Mutating a nanobody against a YkoF domain protein

The target is a thiamin/hydroxymethyl pyrimidine-binding YkoF putative domain-containing protein from Bacillota.

Target sequence: MREMAKGSIISCQLNFIPIGTEEYLSPIEEVLSLIKASGLEYTIGDMSTTLLGKPEKIFGLLAEINQSMSAADCNYTMTIVLSNLCGCE

Starting nanobody, numbered sequentially along the chain: QVKLQESGGGLVQPGGSLRLSCASSVPISIFATMGWYRQAPGKQRELVAGIKNDGSTNYADSVKGRFTISRDDAKNTVFLQMNSLTTEDTAVYYCNAILGLLGPRYEYWGQGTQVTVSS

Predicted complex (target, then binder):
């Protein structure tokens, strides 16, 4: 059983889908680069990417993704599931 | 476009070794899993070895101890070291990659490289 610090770690399940472009790999590469630079614990799974960390870091990363896509004029959909029940009791 | 190009196949004697390479046109750090499959004439394609983004590996029972999968993210390449080859290893070997950030699951395949183990 993993010991959880007060001030809480949350989990985020993320999928990112560029919309309206055949050059979908460039936005995906950028999003993955932002995830790796965030300092969050992450797992790139076959069905989704899971992030683990403090809420402010996770929300900050999501904002950075949106800012980066806006700057690149890239439309996207992101699906996000957040939980404070990450198995970190 | 994601392109996977296998190389390193060929003719080898039983007991010999070959090293297959799978070069990716994009950083392999974007894939959740990469792997090698093989298909012998008249048989179904089967998993040989897989390697995940975190470096963890899995192998088919028939190749454990003889084959080693590895990755070099700087070269965008995945390798399959094949040792102690037997005629049962003769097949076309295919590279596979799974792009996990997109939903649903997306797969990419190479064109295959022939491995022939024969006297």
């Amino acid at each position: 059983m993993r010991e959880m610090a007060k001030g809480s770690i949350i989990s985020c399940q993320l999928n990112f889908i560029p919309i309206g472009t055949e050059e979908y790999l460039s936005p995906i590469e950028e999003v993955l680069s932002l995830i790796k630079a965030s300092g969050l614990e992450y797992t790139i799974g076959d069905m989704s990417t899971t992030l683990l960390g403090k809420p402010e870091k996770i929300f900050g990363l999501l904002a950075e993704i949106n800012q980066s896509m806006s700057a690149a004029d890239c439309n996207y959909t992101m699906t996000i599931v957040l939980s404070n029940l990450c198995g970190c009791e | 476009q994601v392109k996977l190009q296998e190389s390193g196949g060929g003719l080898v004697q039983p007991g010999g070794s070959l090293r297959l390479s799978c070069a990716s046109s994009v950083p392999i750090s974007i894939f959740a899993t990469m792997g090698w499959y093989r298909q012998a004439p008249g048989k179904q394609r089967e998993l040989v070895a897989g390697i995940k983004n975190d470096g963890s590996t899995n192998y088919a029972d028939s190749v454990k101890g003889r084959f080693t999968i590895s990755r070099d993210d700087a070269k965008n390449t995945v390798f399959l070291q094949m040792n102690s080859l037997t005629t049962e290893d003769t097949a076309v070997y295919y590279c596979n990659a799974i792009l996990g950030l997109l939903g649903p699951r997306y797969e990419y395949w190479g064109q295959g490289t022939q491995v022939t183990v024969s006297s």

All structures and outcomes here are computed, and none has been confirmed by experiment.

The first design is S29G/A32P, both in the binder's CDR1. The starting nanobody, which serves as the parent, has no reliable docked position, so neither old residue has contacts to report. Predicted affinity goes down, and the binding mode stays unresolved. Glycine loosens a backbone and proline restricts it, so either could disturb the loop.

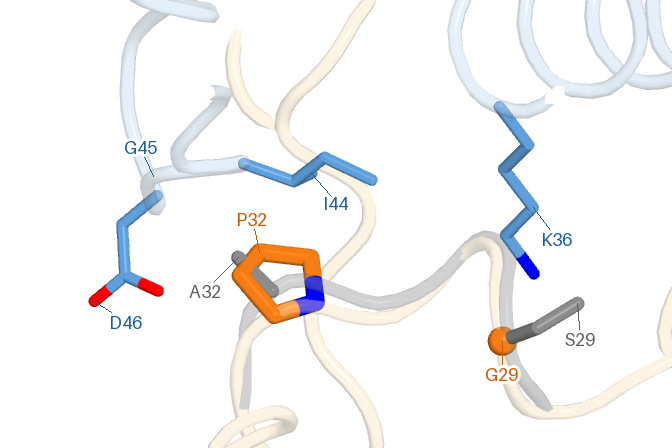
S29G/A32P near target K36, I44, G45 and D46, with old side chains in gray, new ones in orange and target residues in blue. Only one of the repeated predictions is pictured each time, with dashes for its possible hydrogen bonds; some don't hold up in repeat predictions, and the text doesn't count them.

Next, P27K/G100I replaces a CDR1 proline and a CDR3 glycine, neither with a known partner. All told, this variant is predicted to bind more weakly, and it too fails to dock convincingly. Both old residues have unusual backbone preferences that the loops may rely on, but there are no contacts to test that idea against.

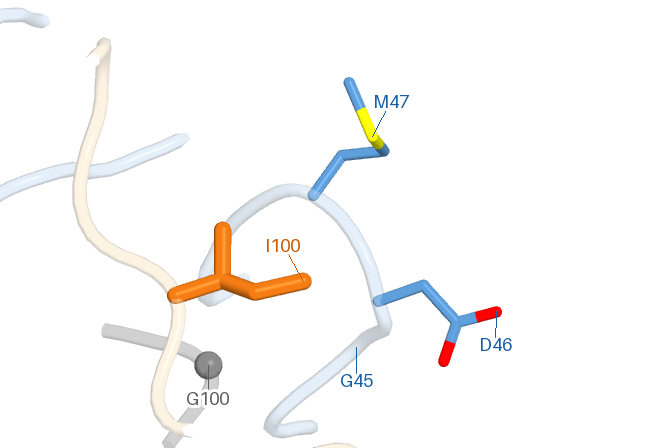
The G100I mutation beside target G45, D46 and M47.

I30A/T33S trims two CDR1 side chains whose contacts are likewise unknown. The pair disfavors binding in the model, and the complex remains uncertain. Both mutations remove nonpolar surface, which may leave less to bury against the target.

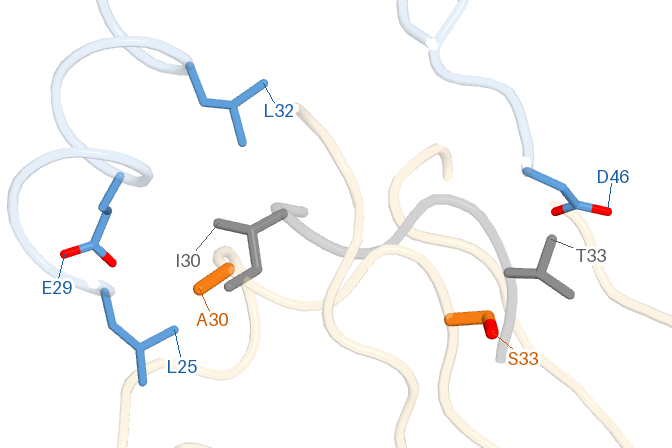
I30A/T33S with target L25, E29, L32 and D46.

L99Y swaps a CDR3 leucine, still without an assigned partner, for an aromatic ring. Binding drops, per the model. No clear pose emerges to explain why, so the starting sequence stays the parent.

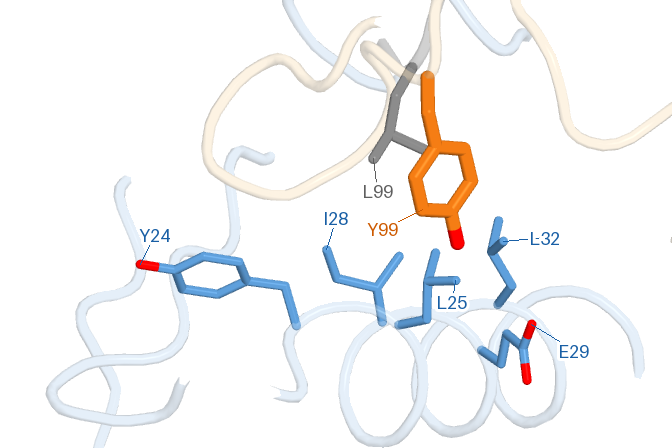
L99Y with target Y24, L25, I28, E29 and L32.

L102I exchanges another unplaced CDR3 leucine for its isomer. When it is introduced into the parent, predicted binding improves. The nanobody now docks in a defined way, with its I102 against target I17, Y24 and I28, where a strand meets a helix. Isoleucine branches closer to the backbone than leucine, which may steady the loop or fit this hydrophobic patch better. This design becomes the parent.

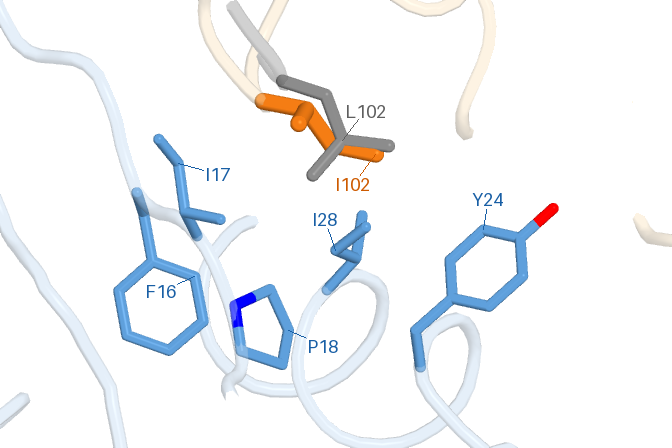
L102I with target F16, I17, P18, Y24 and I28.

I30R puts a positive charge in CDR1, where the isoleucine rests on L32 of the target helix. Predicted affinity falls sharply, and the defined pose disappears. A long, charged side chain is probably a poor substitute for a compact hydrophobic one against that leucine.

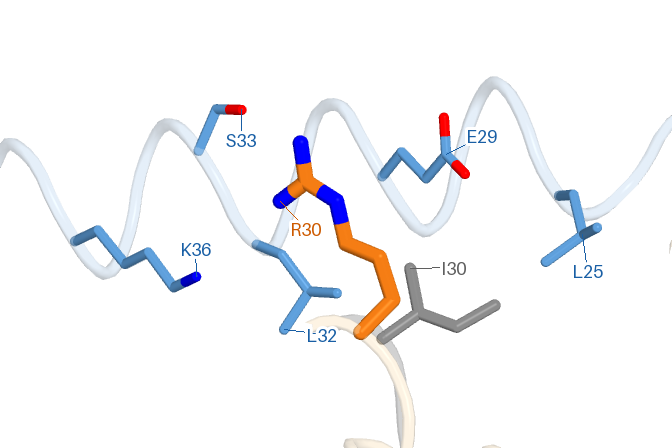
I30R with target L25, E29, L32, S33 and K36.

A32K/G103H enlarges two small binder residues. In the parent, A32 in CDR1 sits against target I44 and G45, while G103 in CDR3 grazes target N15 and M47. Overall, the variant is expected to bind far more weakly, and the model can no longer place it reliably. Crowding is plausible at either site, and the pair does not tell us which matters more.

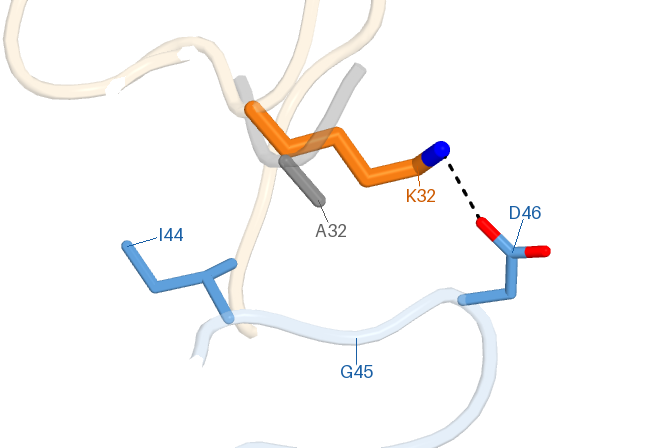
The A32K mutation beside target I44, G45 and D46.

L99S shortens the CDR3 leucine that now leans on target I28. Serine here strongly disfavors predicted binding, and the docking becomes uncertain. It is too small and polar to replace that hydrophobic contact. Since tyrosine also did worse, the position seems to want an aliphatic side chain of about leucine's size.

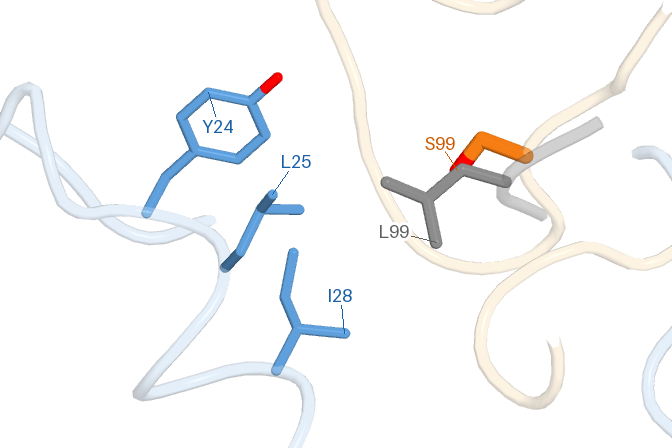
L99S with target Y24, L25 and I28.

A32L/G100L adds leucines to CDR1 and CDR3. Binder A32 lies on target I44 and G45, and binder G100 skims target N15 and the stretch from G45 to S48. Modelled binding drops steeply, leaving no dependable pose. Both sites may be too close to the target to accept bulk. That would fit the earlier losses involving positions 32 and 100, though neither has been mutated alone.

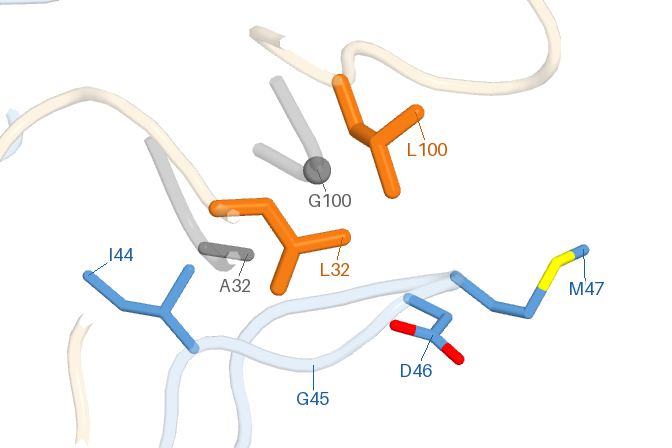
A32L/G100L with target I44, G45, D46 and M47.

Y106E replaces a CDR3 tyrosine that makes no consistent contact with the target. With it in the parent, computed binding improves. The glutamate hydrogen-bonds to target Y24, a natural pairing of a carboxylate with a phenolic hydroxyl. Elsewhere, binder N53 in CDR2 gains a hydrogen bond to target K36, binder L99 reaches target L25, and binder L101 reaches target I28. The new anchor may help seat the whole nanobody along the helix. Y106E is carried forward.

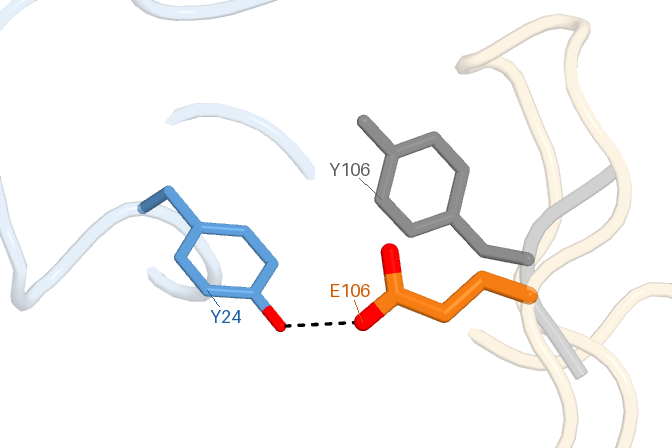
Y106E with target Y24.

S29D adds a negative charge in CDR1, where the serine only brushes target L32 and K36. Predicted affinity is essentially flat. The aspartate forms a salt bridge with target K36, but binder N53 loses its hydrogen bond to that same lysine, and binder L99 loses touch with target I28. It looks like a trade of one interaction for others, so the parent keeps its serine.

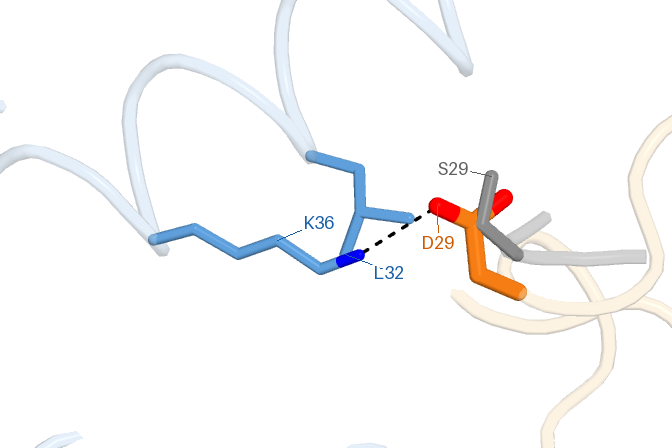
S29D with target L32 and K36.

L101V/Y108L changes two CDR3 residues. Binder L101 makes a backbone-to-backbone hydrogen bond with target F16 and nestles among target F16, I28, V31, L32 and T49. Binder Y108 hydrogen-bonds to target Y24. Taken together, the mutations are predicted to weaken binding greatly, and the pose is lost. Valine may be too short for the pocket, and leucine cannot make the tyrosine's hydrogen bond, so either could contribute.

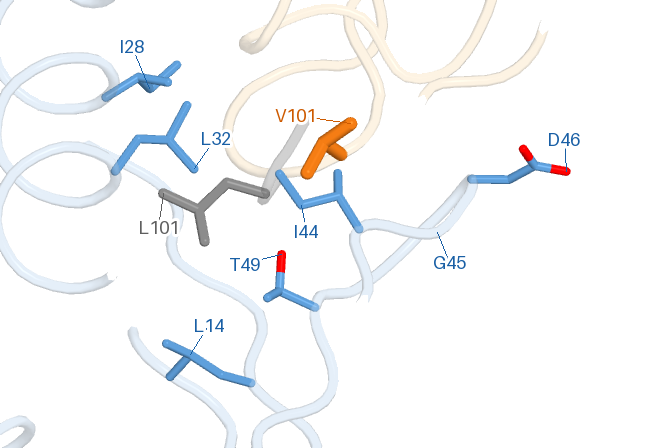
The L101V mutation among target L14, I28, L32, I44, G45, D46 and T49.

L101P/G103S alters that same pocket leucine along with the CDR3 glycine that lightly touches target N15, D46 and M47. This combination heavily disfavors modelled binding and gives no trustworthy complex. Proline lacks a backbone NH and constrains the chain, which could upset both the pairing with target F16 and the fit in the pocket. The loss of glycine at 103 may matter too.

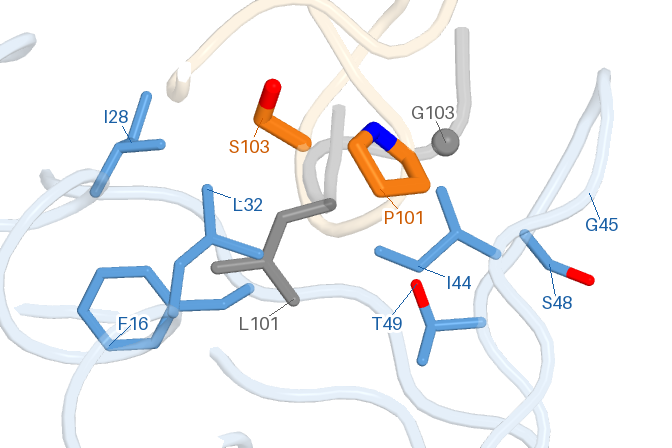
L101P/G103S with target F16, I28, L32, I44, G45, S48 and T49.

P104K/Y108W is also in CDR3. The proline has no lasting contact with the target, while the tyrosine has its hydrogen bond to target Y24. Binding rises, per the model. Binder K104 makes only glancing contact with target D46 and M47, and binder W108 just grazes target Y24, without the hydrogen bond. These contacts do not explain the gain, though they suggest that bond is dispensable. Both mutations join the parent.

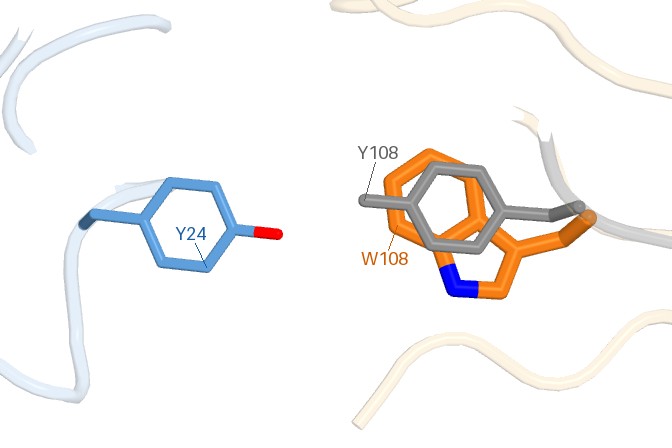
The Y108W mutation beside target Y24.

L101F puts a ring in place of the CDR3 leucine enclosed by target F16, I28, V31, L32 and T49. Once it is introduced, predicted binding declines sharply. The phenylalanine keeps those neighbors and reaches target I35, and binder G100 gains a backbone hydrogen bond with target S48. However, the backbone bond to target F16 goes, as do the bond from binder N53 to target K36 and binder L99's contacts with target L25 and I28. The larger ring apparently fits only by shifting the loop. Alongside the valine and proline designs, this suggests a pocket sized for leucine.

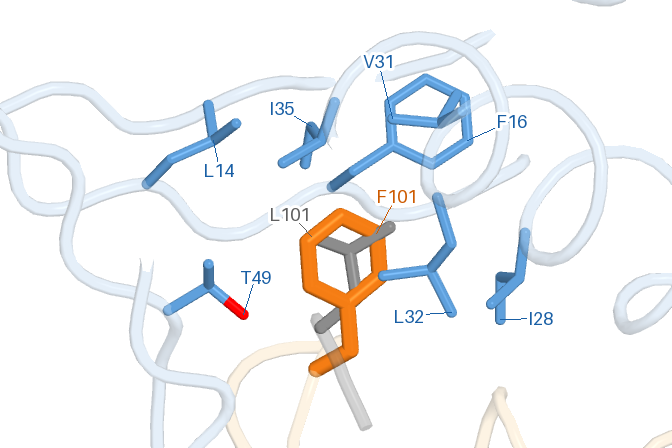
L101F among target L14, F16, I28, V31, L32, I35 and T49.

I30L/I102T changes one residue each in CDR1 and CDR3. In this parent, binder I30 lies against target L25 and E29, and binder I102 against target I28. Predicted affinity goes up. The leucine keeps both helix contacts and adds target I28, which the threonine also still touches. Binder K104 now rests on target I17 and binder R105 on target M47, although binder L99 lets go of target I28. Leucine may follow the helix surface better, while threonine retains isoleucine's branching near the backbone. The credit cannot be split, and the pair becomes the new parent.

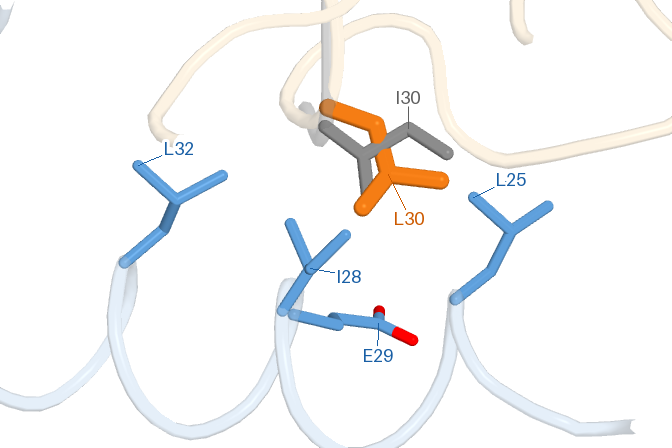
The I30L mutation with target L25, I28, E29 and L32.

L30I/T102L returns both positions to their starting residues. Binder L30 currently covers target L25, I28 and E29, and binder T102 touches target I28. On balance, the variant is predicted to bind much more weakly. The isoleucine contacts target E29 and L32 instead, and the leucine at 102 still meets target I28. Binder L99 regains target I28, but binder L101 loses it, and binder K104 and R105 come away from target I17 and M47. This fits a preference for beta branching at 102, as L102I suggested, though position 30 may share the blame.

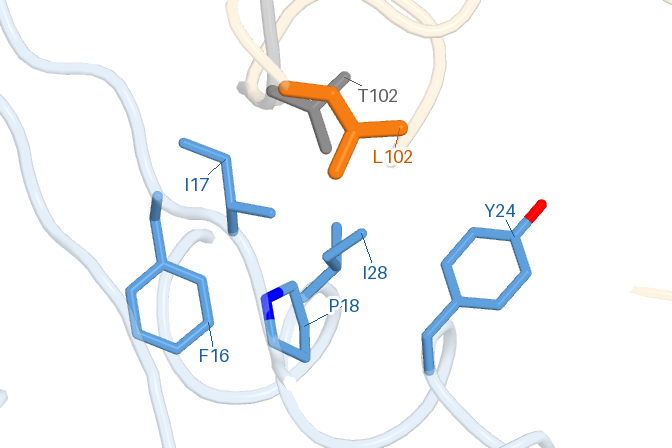
The T102L mutation with target F16, I17, P18, Y24 and I28.

L30F enlarges the CDR1 leucine lying across target L25, I28 and E29. The ring strongly disfavors binding in the prediction. It touches the same helix residues, yet binder N53 loses contact with target I44, binder L99 moves from target L25 to I28, and binder L101 loses target I28. The extra bulk probably pushes neighboring loops out of their best fit, so the leucine stays.

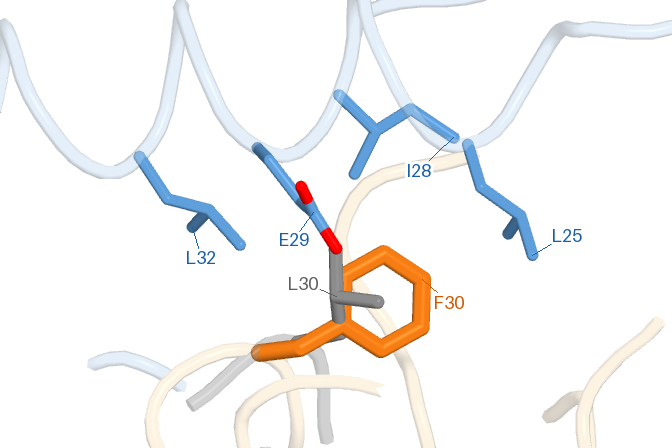
L30F with target L25, I28, E29 and L32.

The best design overall is therefore I30L/L102T/P104K/Y106E/Y108W relative to the start. It is predicted to bind far better than the starting nanobody, and its modelled interface is well defined.

Final sequence: QVKLQESGGGLVQPGGSLRLSCASSVPISLFATMGWYRQAPGKQRELVAGIKNDGSTNYADSVKGRFTISRDDAKNTVFLQMNSLTTEDTAVYYCNAILGLTGKREEWWGQGTQVTVSS

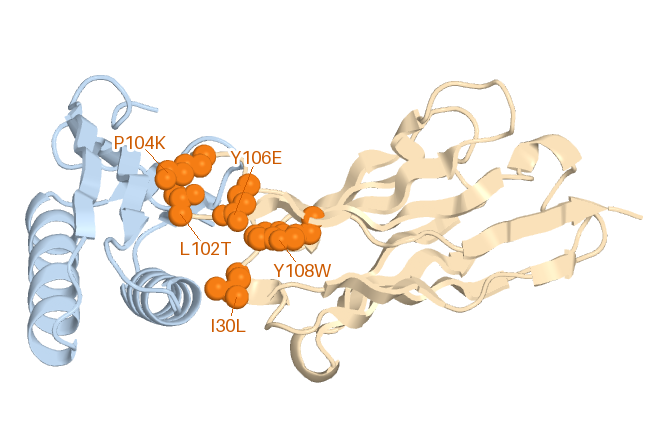
The whole final complex, with the target in pale blue, the binder in pale orange and the side chains that differ from the start as orange spheres.

What the predictions favor against this target is closely fitted aliphatic packing, led by CDR3. Binder L101 fills the pocket formed by target F16, I28, V31, L32 and T49, and its backbone pairs with target F16. Leucines at binder 30 and 99 cover the target helix around L25, and a beta-branched residue at binder 102, isoleucine or threonine, suits the spot beside target I28.

Around that core, the models favor a glutamate at binder 106 to hydrogen-bond with target Y24. The best design also has hydrogen bonds from binder N53 to target K36 and from binder T33 to target D46. Binder I98, K104 and R105 lie against target D46, I17 and M47, respectively, though their individual contributions are untested.

The predictions argue against aromatic rings at binder 30, 99 and 101, arginine at 30, and serine at 99. They also lean toward keeping binder A32, G100 and G103 small, with the caveat that those were only changed in pairs. Finally, a new contact that displaces existing ones brings no predicted benefit in these designs, as the salt bridge to target K36 and the deeper ring at binder 101 both show.